Researcher: The target is outer membrane protein P6 from a mine drainage metagenome, possibly one domain of it: MVDNPGARVTLQGNTDPRGSREYNLGLGERRANSVEQAMEALGANADQFTVVSYGKERPVCNEMTEACWAKDRRVDIVYTKTE

The starting binder is this nanobody: QVQLVETGGGLVQAGGSLRLSCAASGSTSDIGLMGWFRQAPGKEREFVATILLRFGITYYADSVKGRFTISRDNGKNMVYLQMHSLKPEDTAIYYCAALDVNLEDVDEPTAYWGQGTQVTVSS

Predicted structure:
Amino acid sequence: MVDNPGARVTLQGNTDPRGSREYNLGLGERRANSVEQAMEALGANADQFTVVSYGKERPVCNEMTEACWAKDRRVDIVYTKTE
Amino acid sequence: QVQLVETGGGLVQAGGSLRLSCAASGSTSDIGLMGWFRQAPGKEREFVATILLRFGITYYADSVKGRFTISRDNGKNMVYLQMHSLKPEDTAIYYCAALDVNLEDVDEPTAYWGQGTQVTVSS
Repeated sequence: MVDNPGARVTLQGNTDPRGSREYNLGLGERRANSVEQAMEALGANADQFTVVSYGKERPVCNEMTEACWAKDRRVDIVYTKTE
Repeated sequence: QVQLVETGGGLVQAGGSLRLSCAASGSTSDIGLMGWFRQAPGKEREFVATILLRFGITYYADSVKGRFTISRDNGKNMVYLQMHSLKPEDTAIYYCAALDVNLEDVDEPTAYWGQGTQVTVSS
């Protein structure tokens, strides 16, 4: 029996561009998992949570500065309504 | 840093209603979730209600479903707990919590807690 009939909350882990693609894929997943665990500890039920990692492949800032890299150390929280 | 201040607690008779407010201040742009917990004397703190701020998705403890409603301000800096049909068993200190999901300078999200507001429901 499936308890996920109508919505998804996707936690998208991201990293700055330093390091290998493989290392950053793993780091992105750890980031997204930590946010999921914290949300669940504060009462958000996980039935509709999905974790993905994009590693360094989805930058929001392209300059090679620490300020820019900090913006890519992020978890994007996305809600997808399904019917 | 995030500071949370709860207001709206007090004494109310059973069957009555009360509205709690939680104001968040400080570095609030990346708060992903805010919620309410409560602690009655001699008991562990328990979950009451939480809301995902960006999307308005709500979660409730079974004991309060249908009686309590969590909501948010348009500015995402305030959440409310509207309580109806209050019972003596709802007597507790009510705490606001917020989860900061900004990971620019840290590896894990940070939870912040208010000081609590007393709700007392007399029979």

How does it sit?

Modeller: Every structure, gain, loss and tie here is computed, not measured. Numbering is sequential along each chain. The binder's Leu33, Phe37, Leu99 and Trp113 surround Leu42 on a target helix. CDR2 meets the following loop and the target's Ile77–Tyr79 strand, while CDR3 follows the helix and reaches target Arg73.

Researcher: Taking that as the baseline, should the E104G mutant bind worse?

Modeller: Yes, it is predicted to. In CDR3, glycine keeps the backbone hydrogen bond to target Arg73 but loses glutamate's packing against Ala70. Gains elsewhere apparently don't compensate.

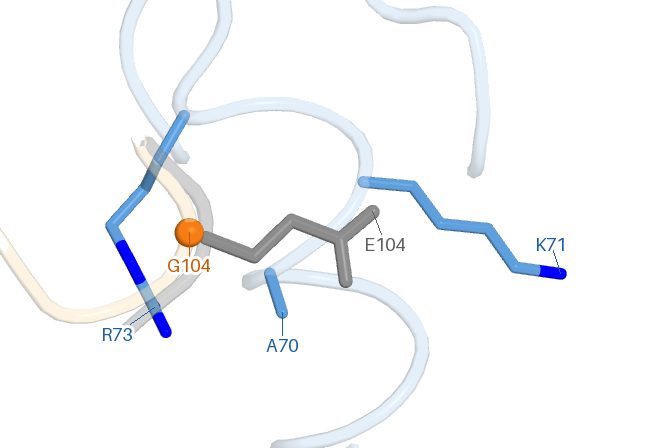
E104G beside target Ala70 and Arg73, with the old side chain gray, the new residue orange and the target blue. Only one of the repeated predictions is pictured each time, with dashes for its possible hydrogen bonds; the discussion ignores those that don't recur across predictions.

Researcher: Does L33I cost any binding?

Modeller: No, predicted binding holds. Both isomers lie against target Met39 and Leu42 from CDR1. The baseline keeps leucine.

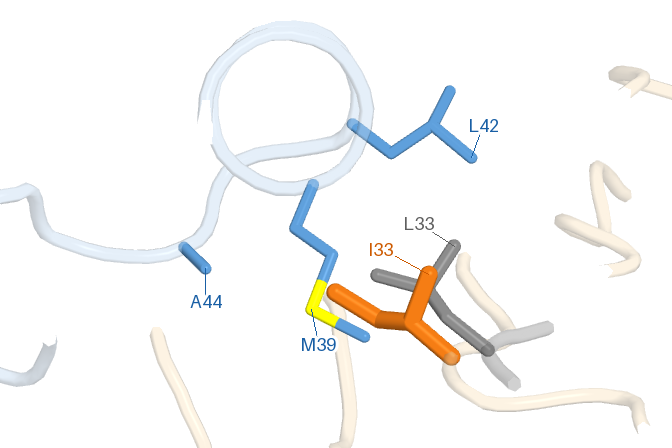
L33I beside target Met39 and Leu42.

Researcher: How does A111M change binding?

Modeller: It leaves modelled binding as is. The longer CDR3 side chain reaches target Ala38 and Leu42 without evident benefit.

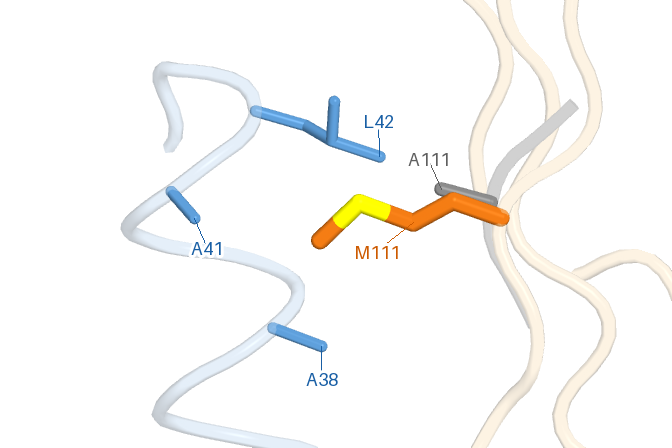
A111M near target Ala38 and Leu42.

Researcher: Is L99N with L103V better, worse or the same?

Modeller: Far worse, by prediction. In CDR3, Asn99 loses target Met39, and Val103 trades packing on target Arg31 for a backbone hydrogen bond. A polar amide probably suits the hydrophobic helix face poorly, though neither edit is isolated.

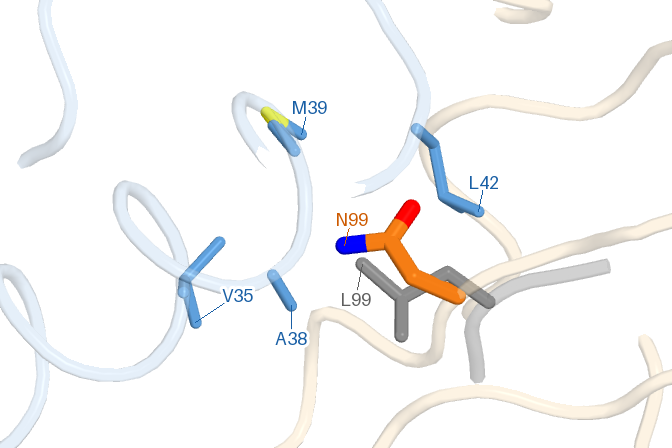
L99N among target Ala38, Met39 and Leu42.

Researcher: Should V106S weaken binding?

Modeller: No, it is expected to bind about the same. Neither residue makes lasting target contact from this CDR3 position, and the baseline stands.

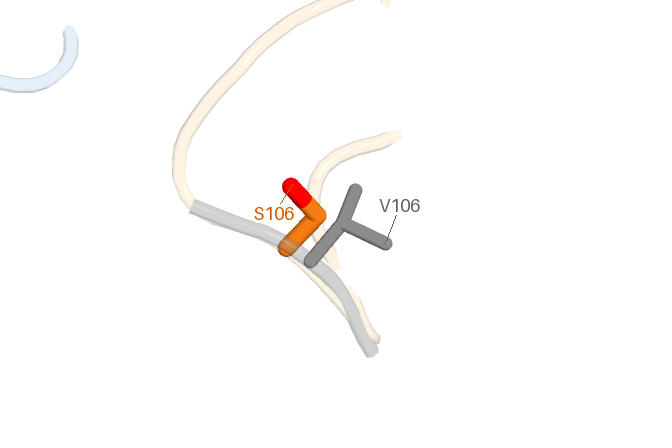
V106S, with no target residue close enough to draw.

Researcher: Do F55Y, L103F and E104G together cost anything?

Modeller: No, they gain predicted binding and become the baseline. In CDR2, Tyr55 adds a hydrogen bond to target Tyr79's backbone. Leu103 packed against target Arg31 alone, whereas the broader Phe103 also covers Val35, Arg73 and Val75. The binder's Val101 and Phe103 pair backbones with target Val75 and Arg73, much as neighbouring strands do. Since E104G alone hurt, the benefit probably involves the other edits.

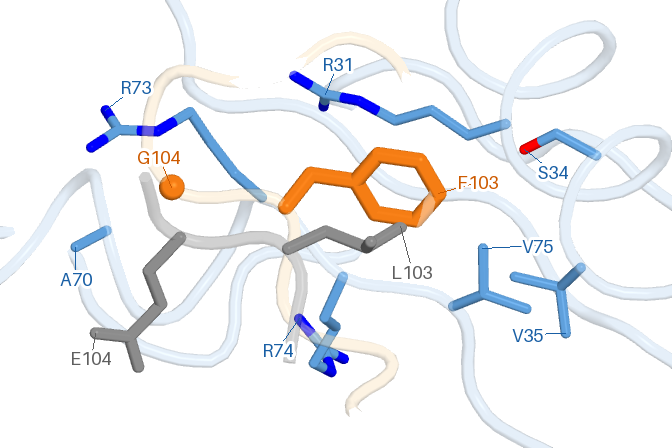
L103F and E104G among target Arg31, Val35, Arg73 and Val75.

Researcher: What do G32L, G104N and D107S do?

Modeller: They erode predicted binding. Leu32 in CDR1 gains target Met39 and Ile77, Asn104 hydrogen-bonds to target Arg73, and binder position 107 stays marginal. Both CDR3 backbone pairings disappear, which may outweigh the added packing.

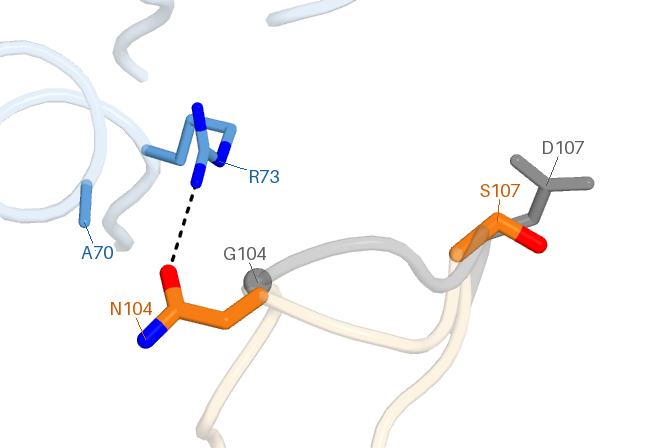
G104N and D107S, with target Ala70 and Arg73.

Researcher: How does Y55F with Y59V compare?

Modeller: It is predicted to be far worse. Phe55 lacks the hydroxyl and loses the bond to target Tyr79. Also in CDR2, Val59 only grazes target Ala44 and Asn45, where tyrosine's ring rested. Either loss could matter.

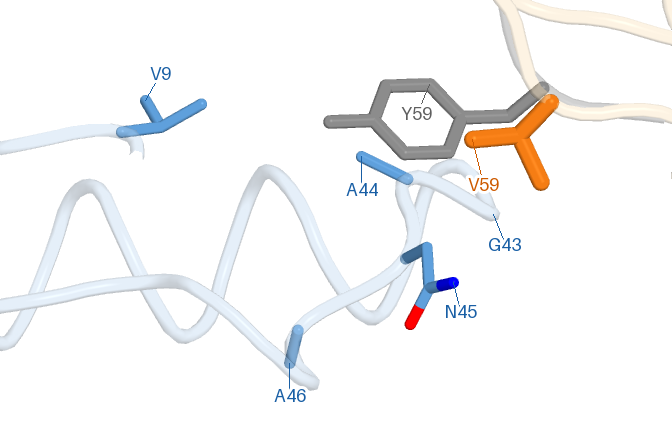
Y59V beside target Gly43, Ala44 and Asn45.

Researcher: Should Y55D with Y59S bind worse than the baseline?

Modeller: Yes, far worse in the prediction. Asp55 still bonds to target Tyr79 but leaves Val78. Ser59 gives up target Ala44 and Asn45 for a bond to Met1's backbone, and packing around target Leu42 thins. Small polar groups seemingly cannot replace both rings.

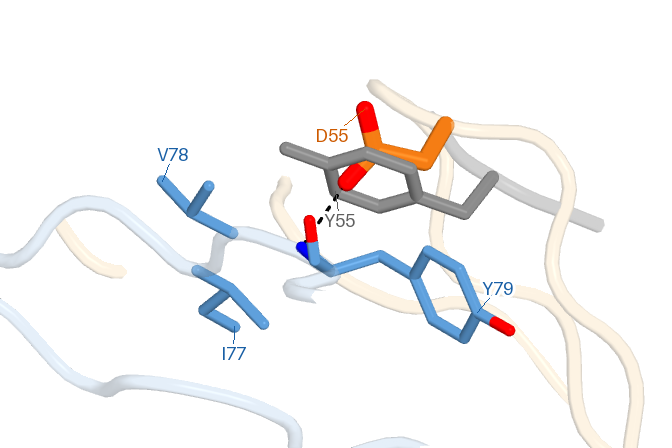
Y55D beside target Val78 and Tyr79.

Researcher: Is there a cost to L33I with Y55V?

Modeller: None is predicted, and the baseline stays. Ile33 keeps leucine's contacts. Val55 still lies against target Val78 and Tyr79, bonding to the latter through its own backbone, so a ring seems dispensable here.

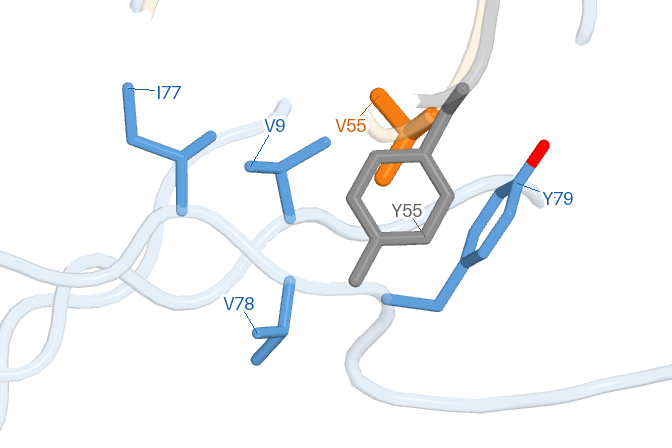
Y55V near target Val78 and Tyr79.

Researcher: How do T50V and F103P affect binding?

Modeller: They sharply erode modelled binding. Position 50 in CDR2 skims the target either way, but Pro103 loses all of phenylalanine's contacts, and Val101 unpairs from target Val75. Proline, lacking both an aromatic ring and a backbone NH, is the likelier cause.

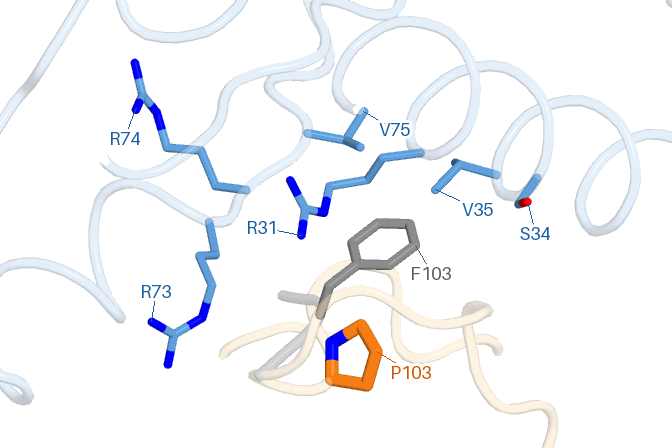
F103P with target Arg31, Val35, Arg73 and Val75.

Researcher: Is N102Q better, worse or the same?

Modeller: The same, as computed. Either CDR3 amide bonds to target Ala70's backbone, and glutamine's extra packing there brings no clear gain.

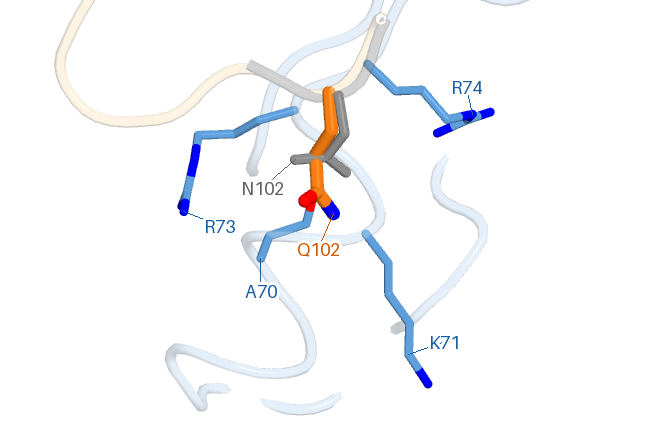
N102Q near target Ala70 and Arg73.

Researcher: Should Y59W with V106S bind worse?

Modeller: No, it is predicted to bind better, and both edits join the baseline. Trp59 keeps target Ala44 and Asn45, adds Gly43 and hydrogen-bonds to Asn45's backbone. Ser106 has no stable contact and was neutral earlier, so the larger ring probably explains the gain.

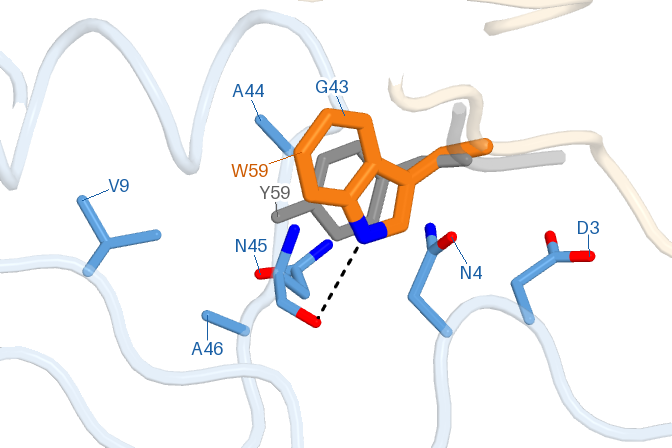
Y59W beside target Gly43, Ala44 and Asn45.

Researcher: Do Y55N, N102S and G104A cost anything?

Modeller: Yes, predicted binding drops. Asn55 loses target Val78 and the bond to Tyr79, Ser102 loses the bond to target Ala70, and Ala104 now touches that alanine. Val101 also unpairs from target Val75. No single edit can be blamed.

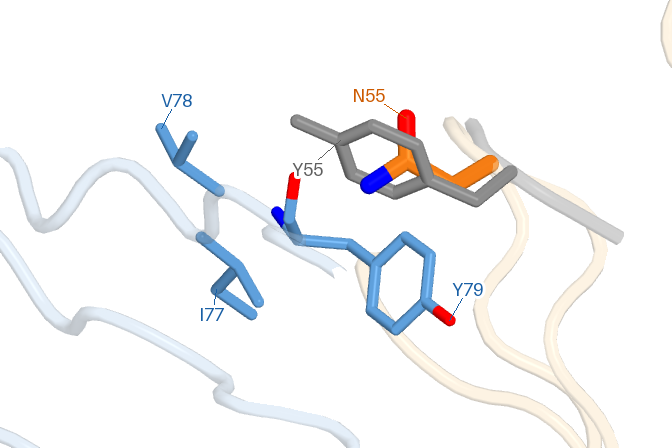
Y55N beside target Val78 and Tyr79.

Researcher: What happens with R54W, V101Y and F103W?

Modeller: Computed binding falls steeply. Trp54 in CDR2 merely brushes target Ile77. Tyr101 reaches that residue too, but Trp103 leaves target Arg31 and Val35, and both backbone pairings vanish. The bulkier pair may not fit between helix and strand.

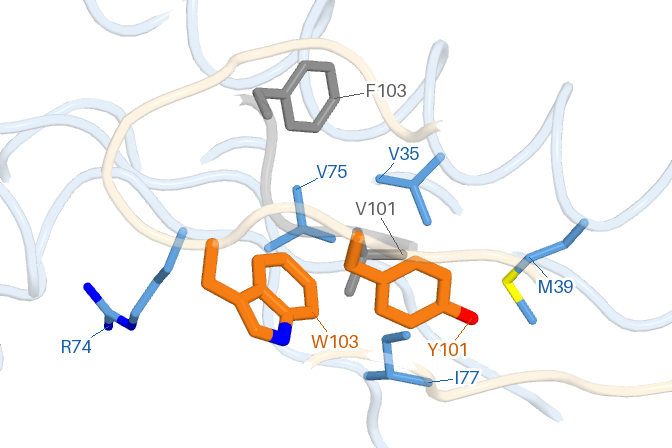
F103W and V101Y near target Val35, Val75 and Ile77, with the old binder laid onto the new pose.

Researcher: How does N102S alone compare?

Modeller: Better, by prediction, so it becomes the baseline. Serine gives up the bond to target Ala70, while Phe103 gains target Arg74 and another bond to Arg73, and Gly104 bonds to target Arg31. The binder's Asp105 loses a salt bridge to target Arg73 but escapes the like charge of Glu66. A smaller residue may let CDR3 settle, and the earlier loss with Ser102 probably involved its companion edits.

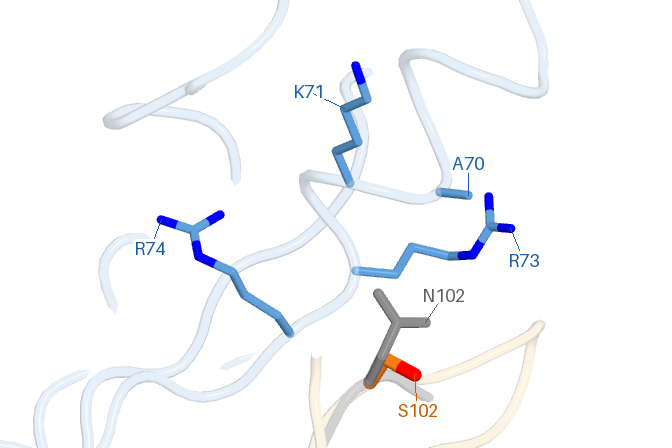
N102S near target Ala70, Arg73 and Arg74.

Researcher: Should E108Y weaken binding?

Modeller: No, it is expected to stay about the same. Either CDR3 side chain hardly reaches target Ser34, and glutamate stays.

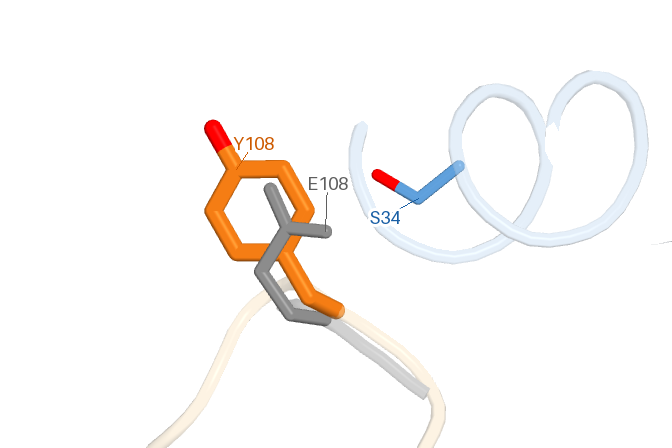
E108Y near target Ser34.

Researcher: Which design is best overall?

Modeller: The one carrying F55Y, Y59W, N102S, L103F, E104G and V106S, predicted to bind far better than the start, with a confidently modelled interface: QVQLVETGGGLVQAGGSLRLSCAASGSTSDIGLMGWFRQAPGKEREFVATILLRYGITWYADSVKGRFTISRDNGKNMVYLQMHSLKPEDTAIYYCAALDVSFGDSDEPTAYWGQGTQVTVSS

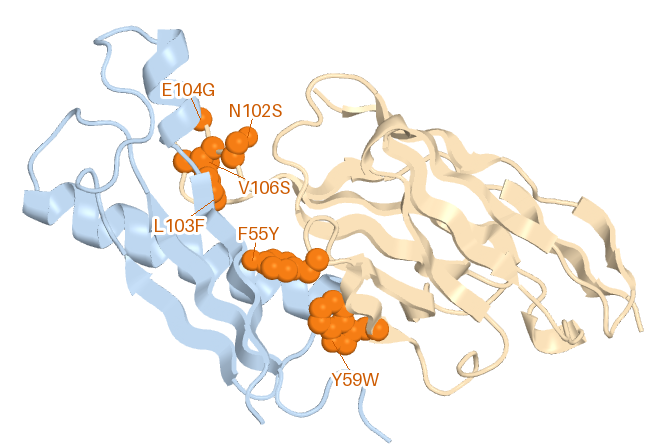
The final complex, with the target pale blue, the binder pale orange and changed side chains as orange spheres.

Researcher: What does this target want from a binder?

Modeller: The predictions favor hydrophobic cover for target Leu42, from leucine or isoleucine at binder position 33 alongside Phe37, Phe47, Leu99 and Trp113. In CDR2, they favor a large aromatic at 59, best tryptophan, over the target's Gly43–Asn45 loop, and tyrosine or valine at 55 against target Val78 and Tyr79. In CDR3, they favor Val101 and Phe103 pairing backbones with target Val75 and Arg73, with small Ser102 and Gly104 flanking the ring, although that glycine hurt alone.

They disfavor mutants with small residues at binder position 59, asparagine at 99, proline at 103, or extra bulk at both 101 and 103, though each comes from combined edits. Extra contact at the margins, as at 111, offers little predicted benefit.